# A minibinder against a RidA family protein

A phenylalanine near the start of the chain stands out in this site on a RidA family protein from Alphaproteobacteria. It belongs to an N-terminal stretch that, with a nearby glycine-rich loop, supplies much of the surface facing a 79-residue minibinder. All structures and binding effects here come from calculation, not experiment.

Target sequence: MVDFSTIPLTPARRSDNLVHISGQLGFVGPGRLIEGGIAAQTRQTLENIRTILRKAGGDLGDVVKTTVWLTDKSNFSPFNEAYAAVFDGCELPARSTVVTGLLIDGALVEIEALAHLPLAAPPSLPAGSDDPAA

Starting binder sequence: SYLQEKLRSLADQFVENHVANPIANMRYIQIVKLREKASDKTLKEAIAILEKYLPNADDEDVSKEALREALQVMIKAAQ

Backbone model:
């Protein structure tokens, strides 16, 4: 039996100007993956990455590298379409994409990200923004 | 059972504000799965742990630790 109580990790960790974002899945609630297959899971996974970045004062445009794990090669084309749509208007990050098994039943995609987010004056978060920390 | 649903309801409160935290979701999923065959004693122990942490569930690190402790009790009891 896999014991998730012993797996140590944090959603994000800053090292100098880099923010390392732990692999994200398409979760929309407690233990619940978004419905709608690979395109929906890709969008939600990237939205969860955006949520983490907004807590650090950034957004998806600050991502410089992604690593993508797919469970099935046949999902690459629809994954790629959804991924490209989410990054529309951004400079594209470097990317690796591979096929492997994932730990969560029903997960079709997992994405980790690396962001370049230089420190500036202490952030002042606007009330009521889409910032997930609010 | 009443205890199974109470445990799930408490666990929900530790994850609902942290859906971008993958380990919180993984621990939640395993808690929900293990509750199906857990004894009343085990369910009460896990509930007590989550109730202890509940006042600070908005703190992501507290939520991760609460779920870790509750899950650890349930895994040990399932072995």
């Amino acid at each position: 039996m896999v014991d998730f109580s012993t797996i140590p990790l944090t959603p994000a960790r800053r090292s100098d100007n880099l923010v390392h974002i732990s692999g994200q899945l398409g979760f929309v609630g407690p233990g619940r993956l978004i419905e709608g297959g690979i395109a929906a899971q890709t969008r939600q996974t990237l939205e969860n990455i955006r949520t983490i970045l907004r807590k650090a004062g950034g957004d998806l445009g600050d991502v410089v590298k992604t690593t993508v794990w797919l469970t099935d090669k046949s999902n690459f084309s629809p994954f790629n379409e959804a991924y490209a749509a989410v990054f529309d208007g951004c400079e594209l990050p470097a990317r690796s994409t591979v096929v492997t098994g994932l730990l969560i039943d029903g997960a079709l995609v997992e994405i980790e990200a690396l962001a370049h987010l230089p420190l500036a004056a202490p952030p002042s978060l606007p009330a009521g923004s889409d910032d997930p920390a609010a | 059972s009443y205890l199974q649903e109470k445990l799930r309801s408490l666990a929900d409160q530790f994850v609902e504000n942290h859906v971008a935290n993958p380990i919180a979701n993984m621990r939640y999923i395993q808690i929900v799965k293990l509750r199906e065959k857990a004894s009343d004693k085990t369910l009460k122990e896990a509930i007590a742990i989550l109730e202890k942490y509940l006042p600070n569930a908005d703190d992501e690190d507290v939520s991760k630790e609460a779920l870790r402790e509750a899950l650890q009790v349930m895994i040990k009891a399932a072995q």

Binder helix 2 lies against both target segments, with helix 1 and helix 4 alongside. Each mutant carries one substitution in the binder and is compared with the parent, the best design up to that point.

## I29Q

I29, in binder helix 2, packs against target F27, G31 and I104. With glutamine there, predicted affinity falls sharply. No reliable pose emerges, but a polar amide is probably a poor match for this hydrophobic patch.

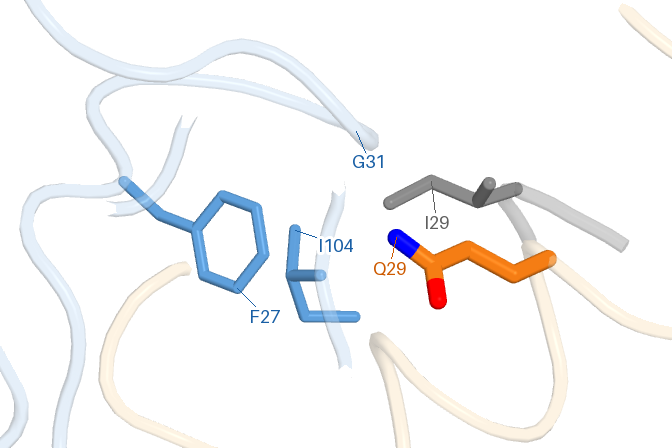
I29Q beside target F27, G31 and I104, with the old side chain gray, the new one orange and target residues blue. Here and below, any dashes link polar atoms that lie close in one sampled model; some don't hold up in repeat predictions, and the text doesn't count them.

## R27G

Binder R27, also in helix 2, hydrogen bonds to the backbone of target F4, S5 and I7 and packs against F4 and S5. Glycine is computed to be unfavorable. The mutant cannot be placed with confidence; losing the side chain presumably releases the target's N-terminal stretch, and glycine may also weaken the helix.

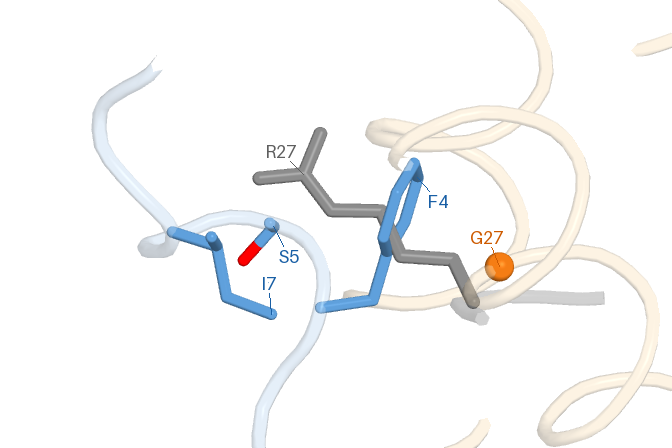
R27G with target F4, S5 and I7.

## N25W

N25 of binder helix 2 rests on target F27 and hydrogen bonds to the backbone of G31. The calculation strongly disfavors tryptophan. Its pose is uncertain, though a bulky, rigid ring seems ill suited to replacing a small amide against this loop.

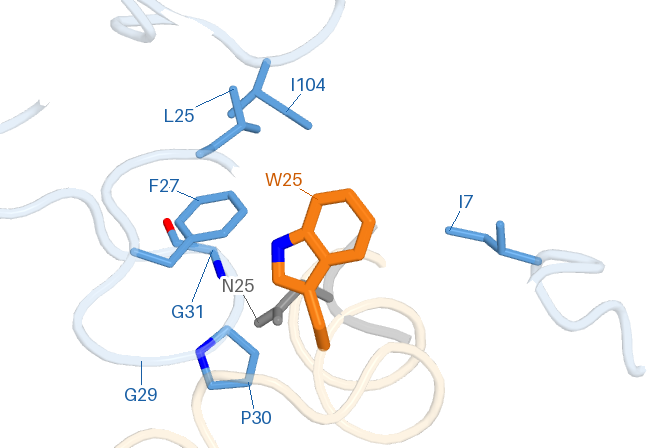
N25W with target I7, L25, F27, G29, P30, G31 and I104.

## E60Y

In binder helix 4, E60 forms a salt bridge with target K55. Tyrosine leaves predicted affinity about the same, so the parent is kept. Y60 hydrogen bonds to K55 and packs on target P11, while binder V19 gains contact with target F27. Either these contacts compensate or the salt bridge contributes little.

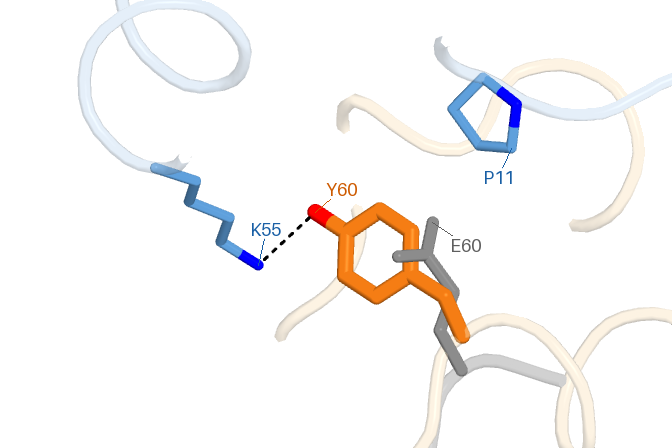
E60Y with target P11 and K55.

## K64S

Binder K64, further along helix 4, hydrogen bonds to the backbone of target L9. On changing it to serine, predicted affinity rises substantially, and this mutant becomes the parent. S64 makes no lasting contact with the target, so new contacts do not explain the gain. Holding a charged lysine here may cost more than its hydrogen bond returns.

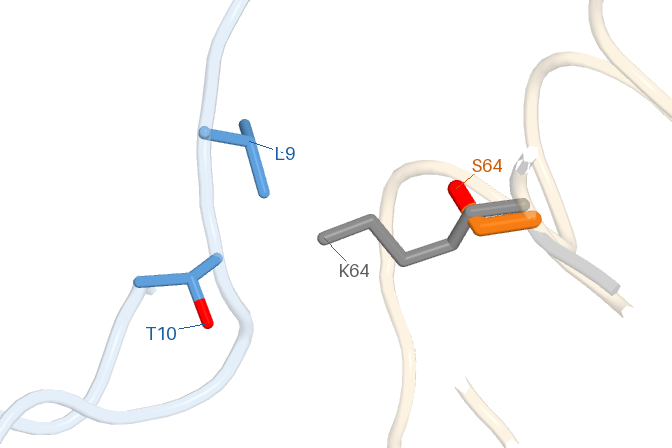
K64S with target L9 and T10.

## N25Q

Binder N25 touches target F27 and the G31 backbone. Lengthening it to glutamine is expected to help, and the substitution is carried forward alongside S64. Q25 keeps both contacts and adds a hydrogen bond to the backbone of target G29, although binder M26 loses contact with target I104. The extra methylene probably lets the amide reach more of the loop without tryptophan's bulk.

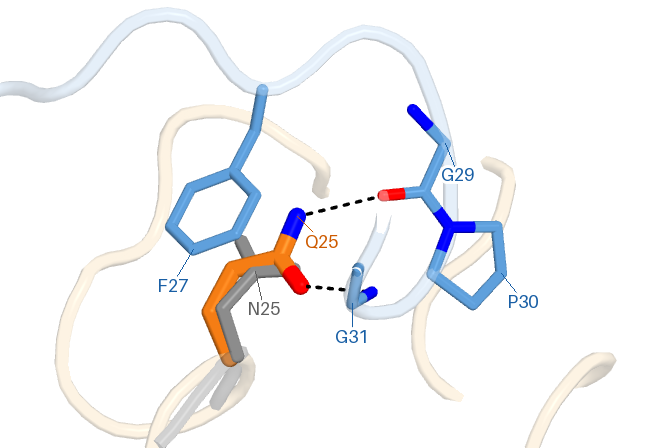
N25Q with target F27, G29, P30 and G31.

## I29V

Valine takes one carbon from binder I29, which sits against target F27, G31 and I104. The computed effect is roughly neutral, and isoleucine stays. V29 retains only I104 of these partners, while binder V19 picks up target F27. Together with I29Q, this suggests that hydrophobic character matters more here than exact size.

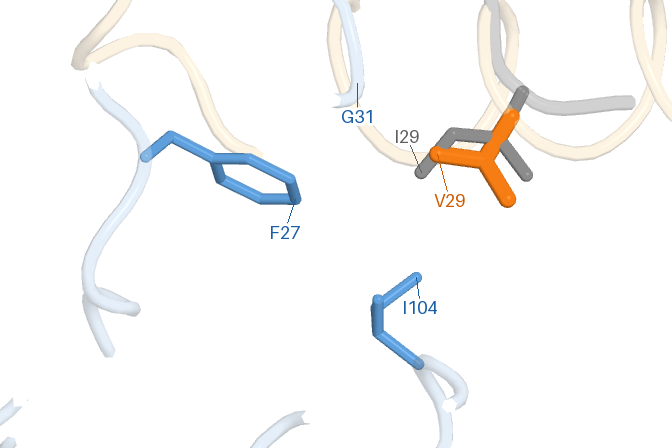
I29V with target F27, G31 and I104.

## S64Q

Binder S64 has no persistent partner on the target. Glutamine is favored by the calculation, giving a new parent with Q25 and Q64. The new side chain only grazes target P11, which hardly accounts for the gain. Glutamine may suit the helix better than serine while still avoiding lysine's charge.

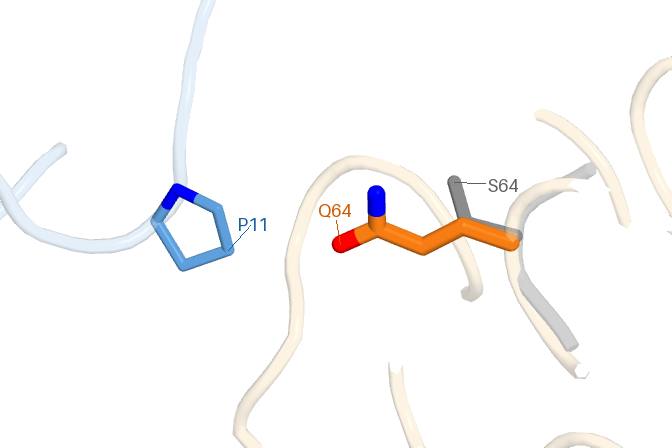
S64Q with target P11.

## L34V

L34, in binder helix 2, packs on target M1. Predicted affinity barely moves with valine, and the parent stands. V34 still reaches M1, so a smaller hydrophobic side chain appears sufficient at this edge of the site.

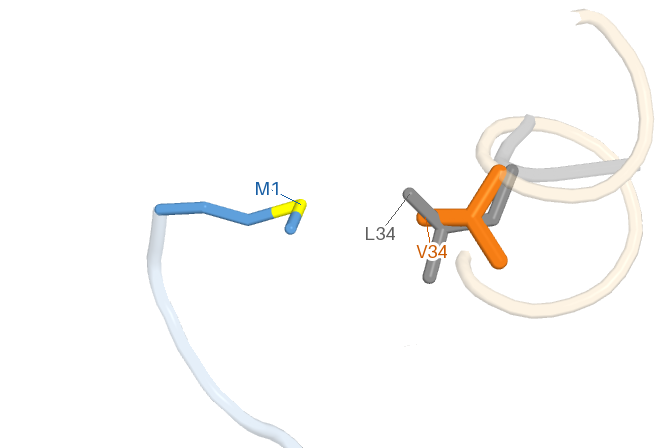
L34V with target M1.

## R27W

In the current parent, binder R27 packs on target F4 and S5 and hydrogen bonds to their backbone. Tryptophan is expected to hurt badly. W27 keeps a hydrogen bond to F4 and packing on S5, but other contacts disappear: binder M26 with target F4, binder Q30 with the target V2 backbone, and binder L34 with target M1. The ring probably unsettles the whole N-terminal stretch. Like glycine, it lacks arginine's flexible reach and array of hydrogen-bond donors.

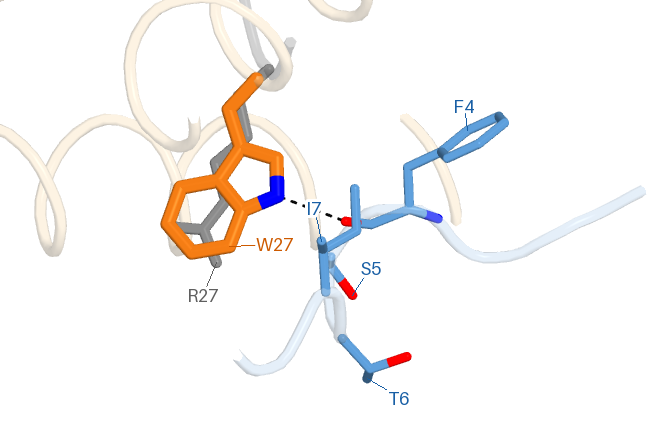
R27W with target F4, S5, T6 and I7.

## A78T

A78, near the end of binder helix 4, just brushes target M1. Threonine makes no appreciable difference to predicted affinity and is not adopted. Its contact with M1 is equally faint, suggesting a peripheral position.

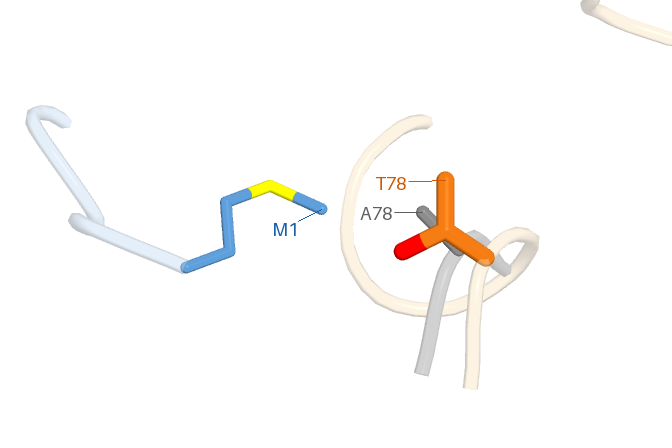
A78T with target M1.

## P22L

Binder P22 begins helix 2 and packs against target P11. Leucine is computed to be highly unfavorable. The binder shifts, leaving L22 in marginal contact with target F27. Binder E16 loses target P30, binder M26 loses target I7, and binder Q30 loses its hydrogen bond to the target V2 backbone. Such scattered losses suggest that proline's rigidity helps position the helix.

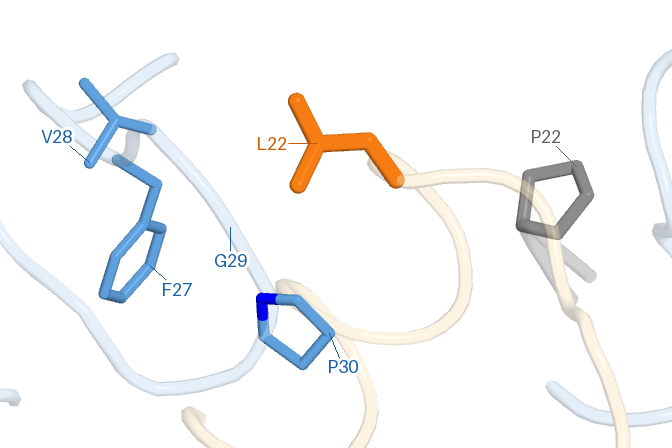
P22L with target F27, V28, G29 and P30, the old binder laid onto the new pose.

## N21Q

N21, in the binder loop just before helix 2, makes only glancing contact with target P11 in this parent. Predicted affinity falls steeply with glutamine. Q21 actually packs more fully on P11, so the contacts do not explain the loss. Asparagine often caps the start of a helix, a job glutamine does poorly, and that may be its role here.

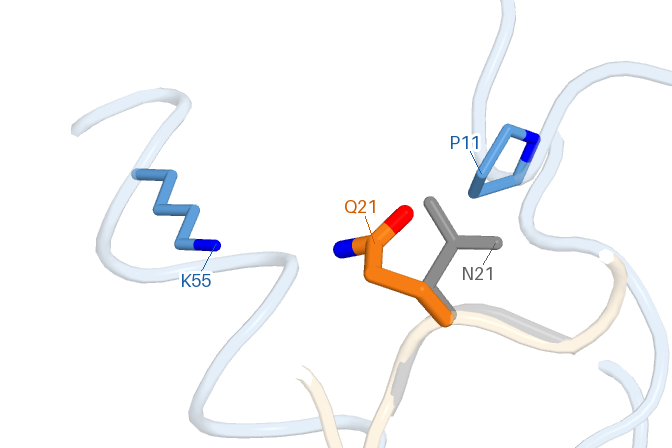
N21Q with target P11 and K55.

## E60Q

Glutamine removes the charge from binder E60, the salt-bridge partner of target K55. The calculation shows no real preference, so glutamate remains. Q60 loses the bridge and only skims target P11. With tyrosine also tolerated, the charge pair seems dispensable, perhaps because water competes for it.

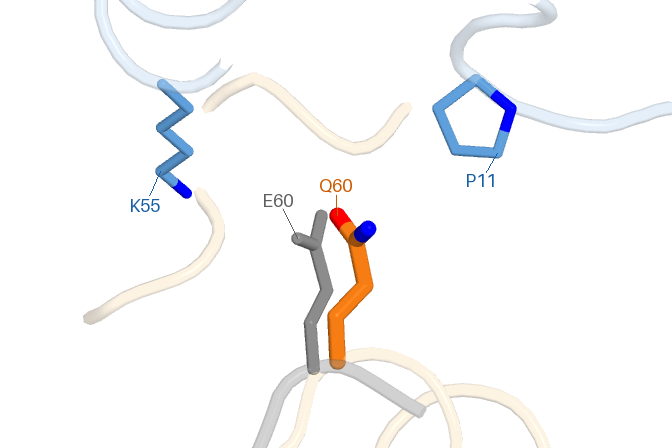
E60Q with target P11 and K55.

## P22R

Arginine replaces binder P22, which rests on target P11. The substitution is disfavored by the calculation. R22 hydrogen bonds to the backbone of target G23 and forms a salt bridge with target E110, but the P11 packing is gone and binder I75 loses target M1. These polar contacts may explain why the penalty is milder than leucine's, yet they apparently cannot replace proline's shape.

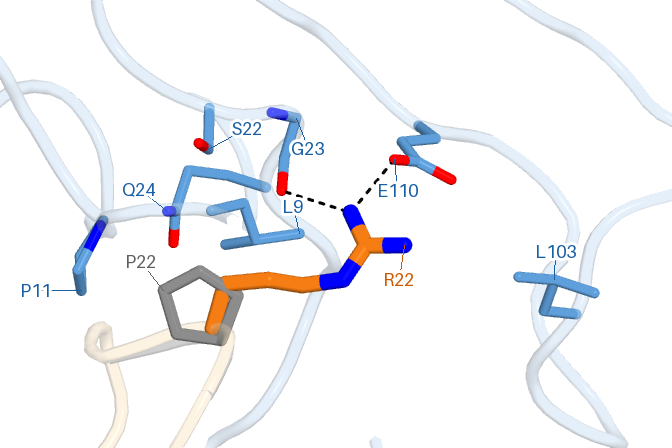
P22R with target L9, P11, S22, G23, Q24, L103 and E110.

## I75L

I75 of binder helix 4 packs against target M1 and D3. With leucine, predicted affinity is essentially unchanged, and the parent is retained. L75 meets the same residues, so the position of the branch appears unimportant.

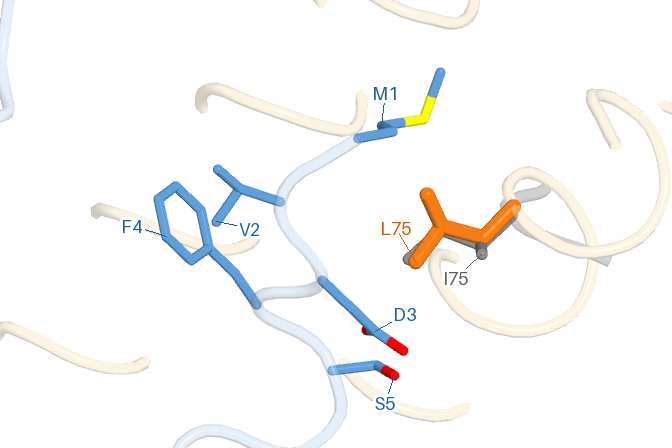
I75L with target M1, V2, D3, F4 and S5.

## D12F

D12, in binder helix 1, lies against target P30. Phenylalanine is expected to hurt. F12 still packs on P30, and binder N21 settles onto target P11, but binder M26 loses target I7. Aromatic rings often pair well with proline; here the larger side chain may nudge the binder out of position, though the contacts leave the cause unclear.

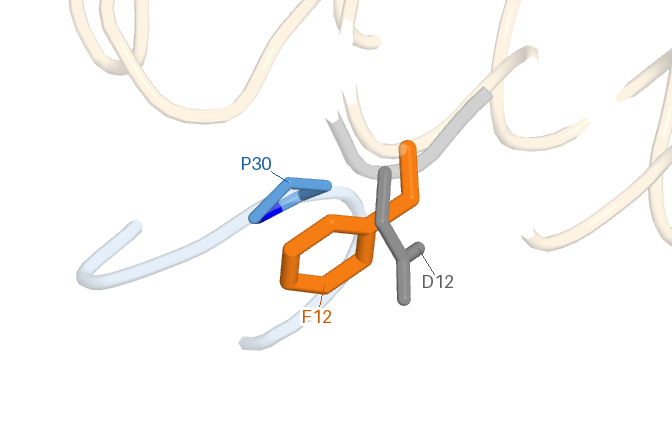
D12F with target P30.

## The final design

The best design is the parent established by S64Q. It differs from the start by N25Q and K64Q, the latter reached through serine. Its predicted affinity is much higher than the starting binder's, and its interface is modelled with confidence.

Final binder sequence: SYLQEKLRSLADQFVENHVANPIAQMRYIQIVKLREKASDKTLKEAIAILEKYLPNADDEDVSQEALREALQVMIKAAQ

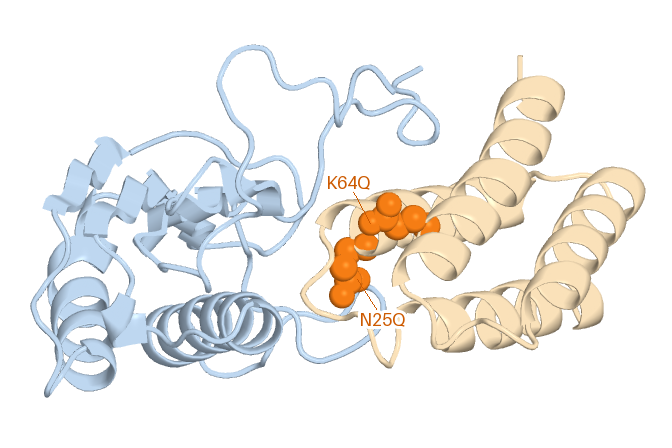
The whole final complex, with the target pale blue, the binder pale orange and the side chains that differ from the start as orange spheres.

## What the predictions favor for this target

The predictions favor a binder whose helix 2 pairs hydrogen bonds to exposed target backbone with hydrophobic packing. At binder position 27 they prefer arginine, which holds the backbone of target F4 and S5. At 25 they prefer glutamine, reaching target G29 and G31. Position 29 needs an aliphatic side chain near target I104, either isoleucine or valine. Binder M26, Q30 and L71 also surround target F4, but their requirements are untested.

Binder N21 and P22 are best preserved, probably because they shape the entry to helix 2. At 64, a neutral polar residue is favored over lysine, with glutamine ahead of serine. Positions 34, 60, 75 and 78 tolerate the substitutions tried, with no predicted gain.

The calculations argue against large aromatics at binder positions 12, 25 and 27, glycine at 27, and a polar amide at 29. Added contacts alone are a poor guide: R22 and Q21 both make them while predicted affinity falls.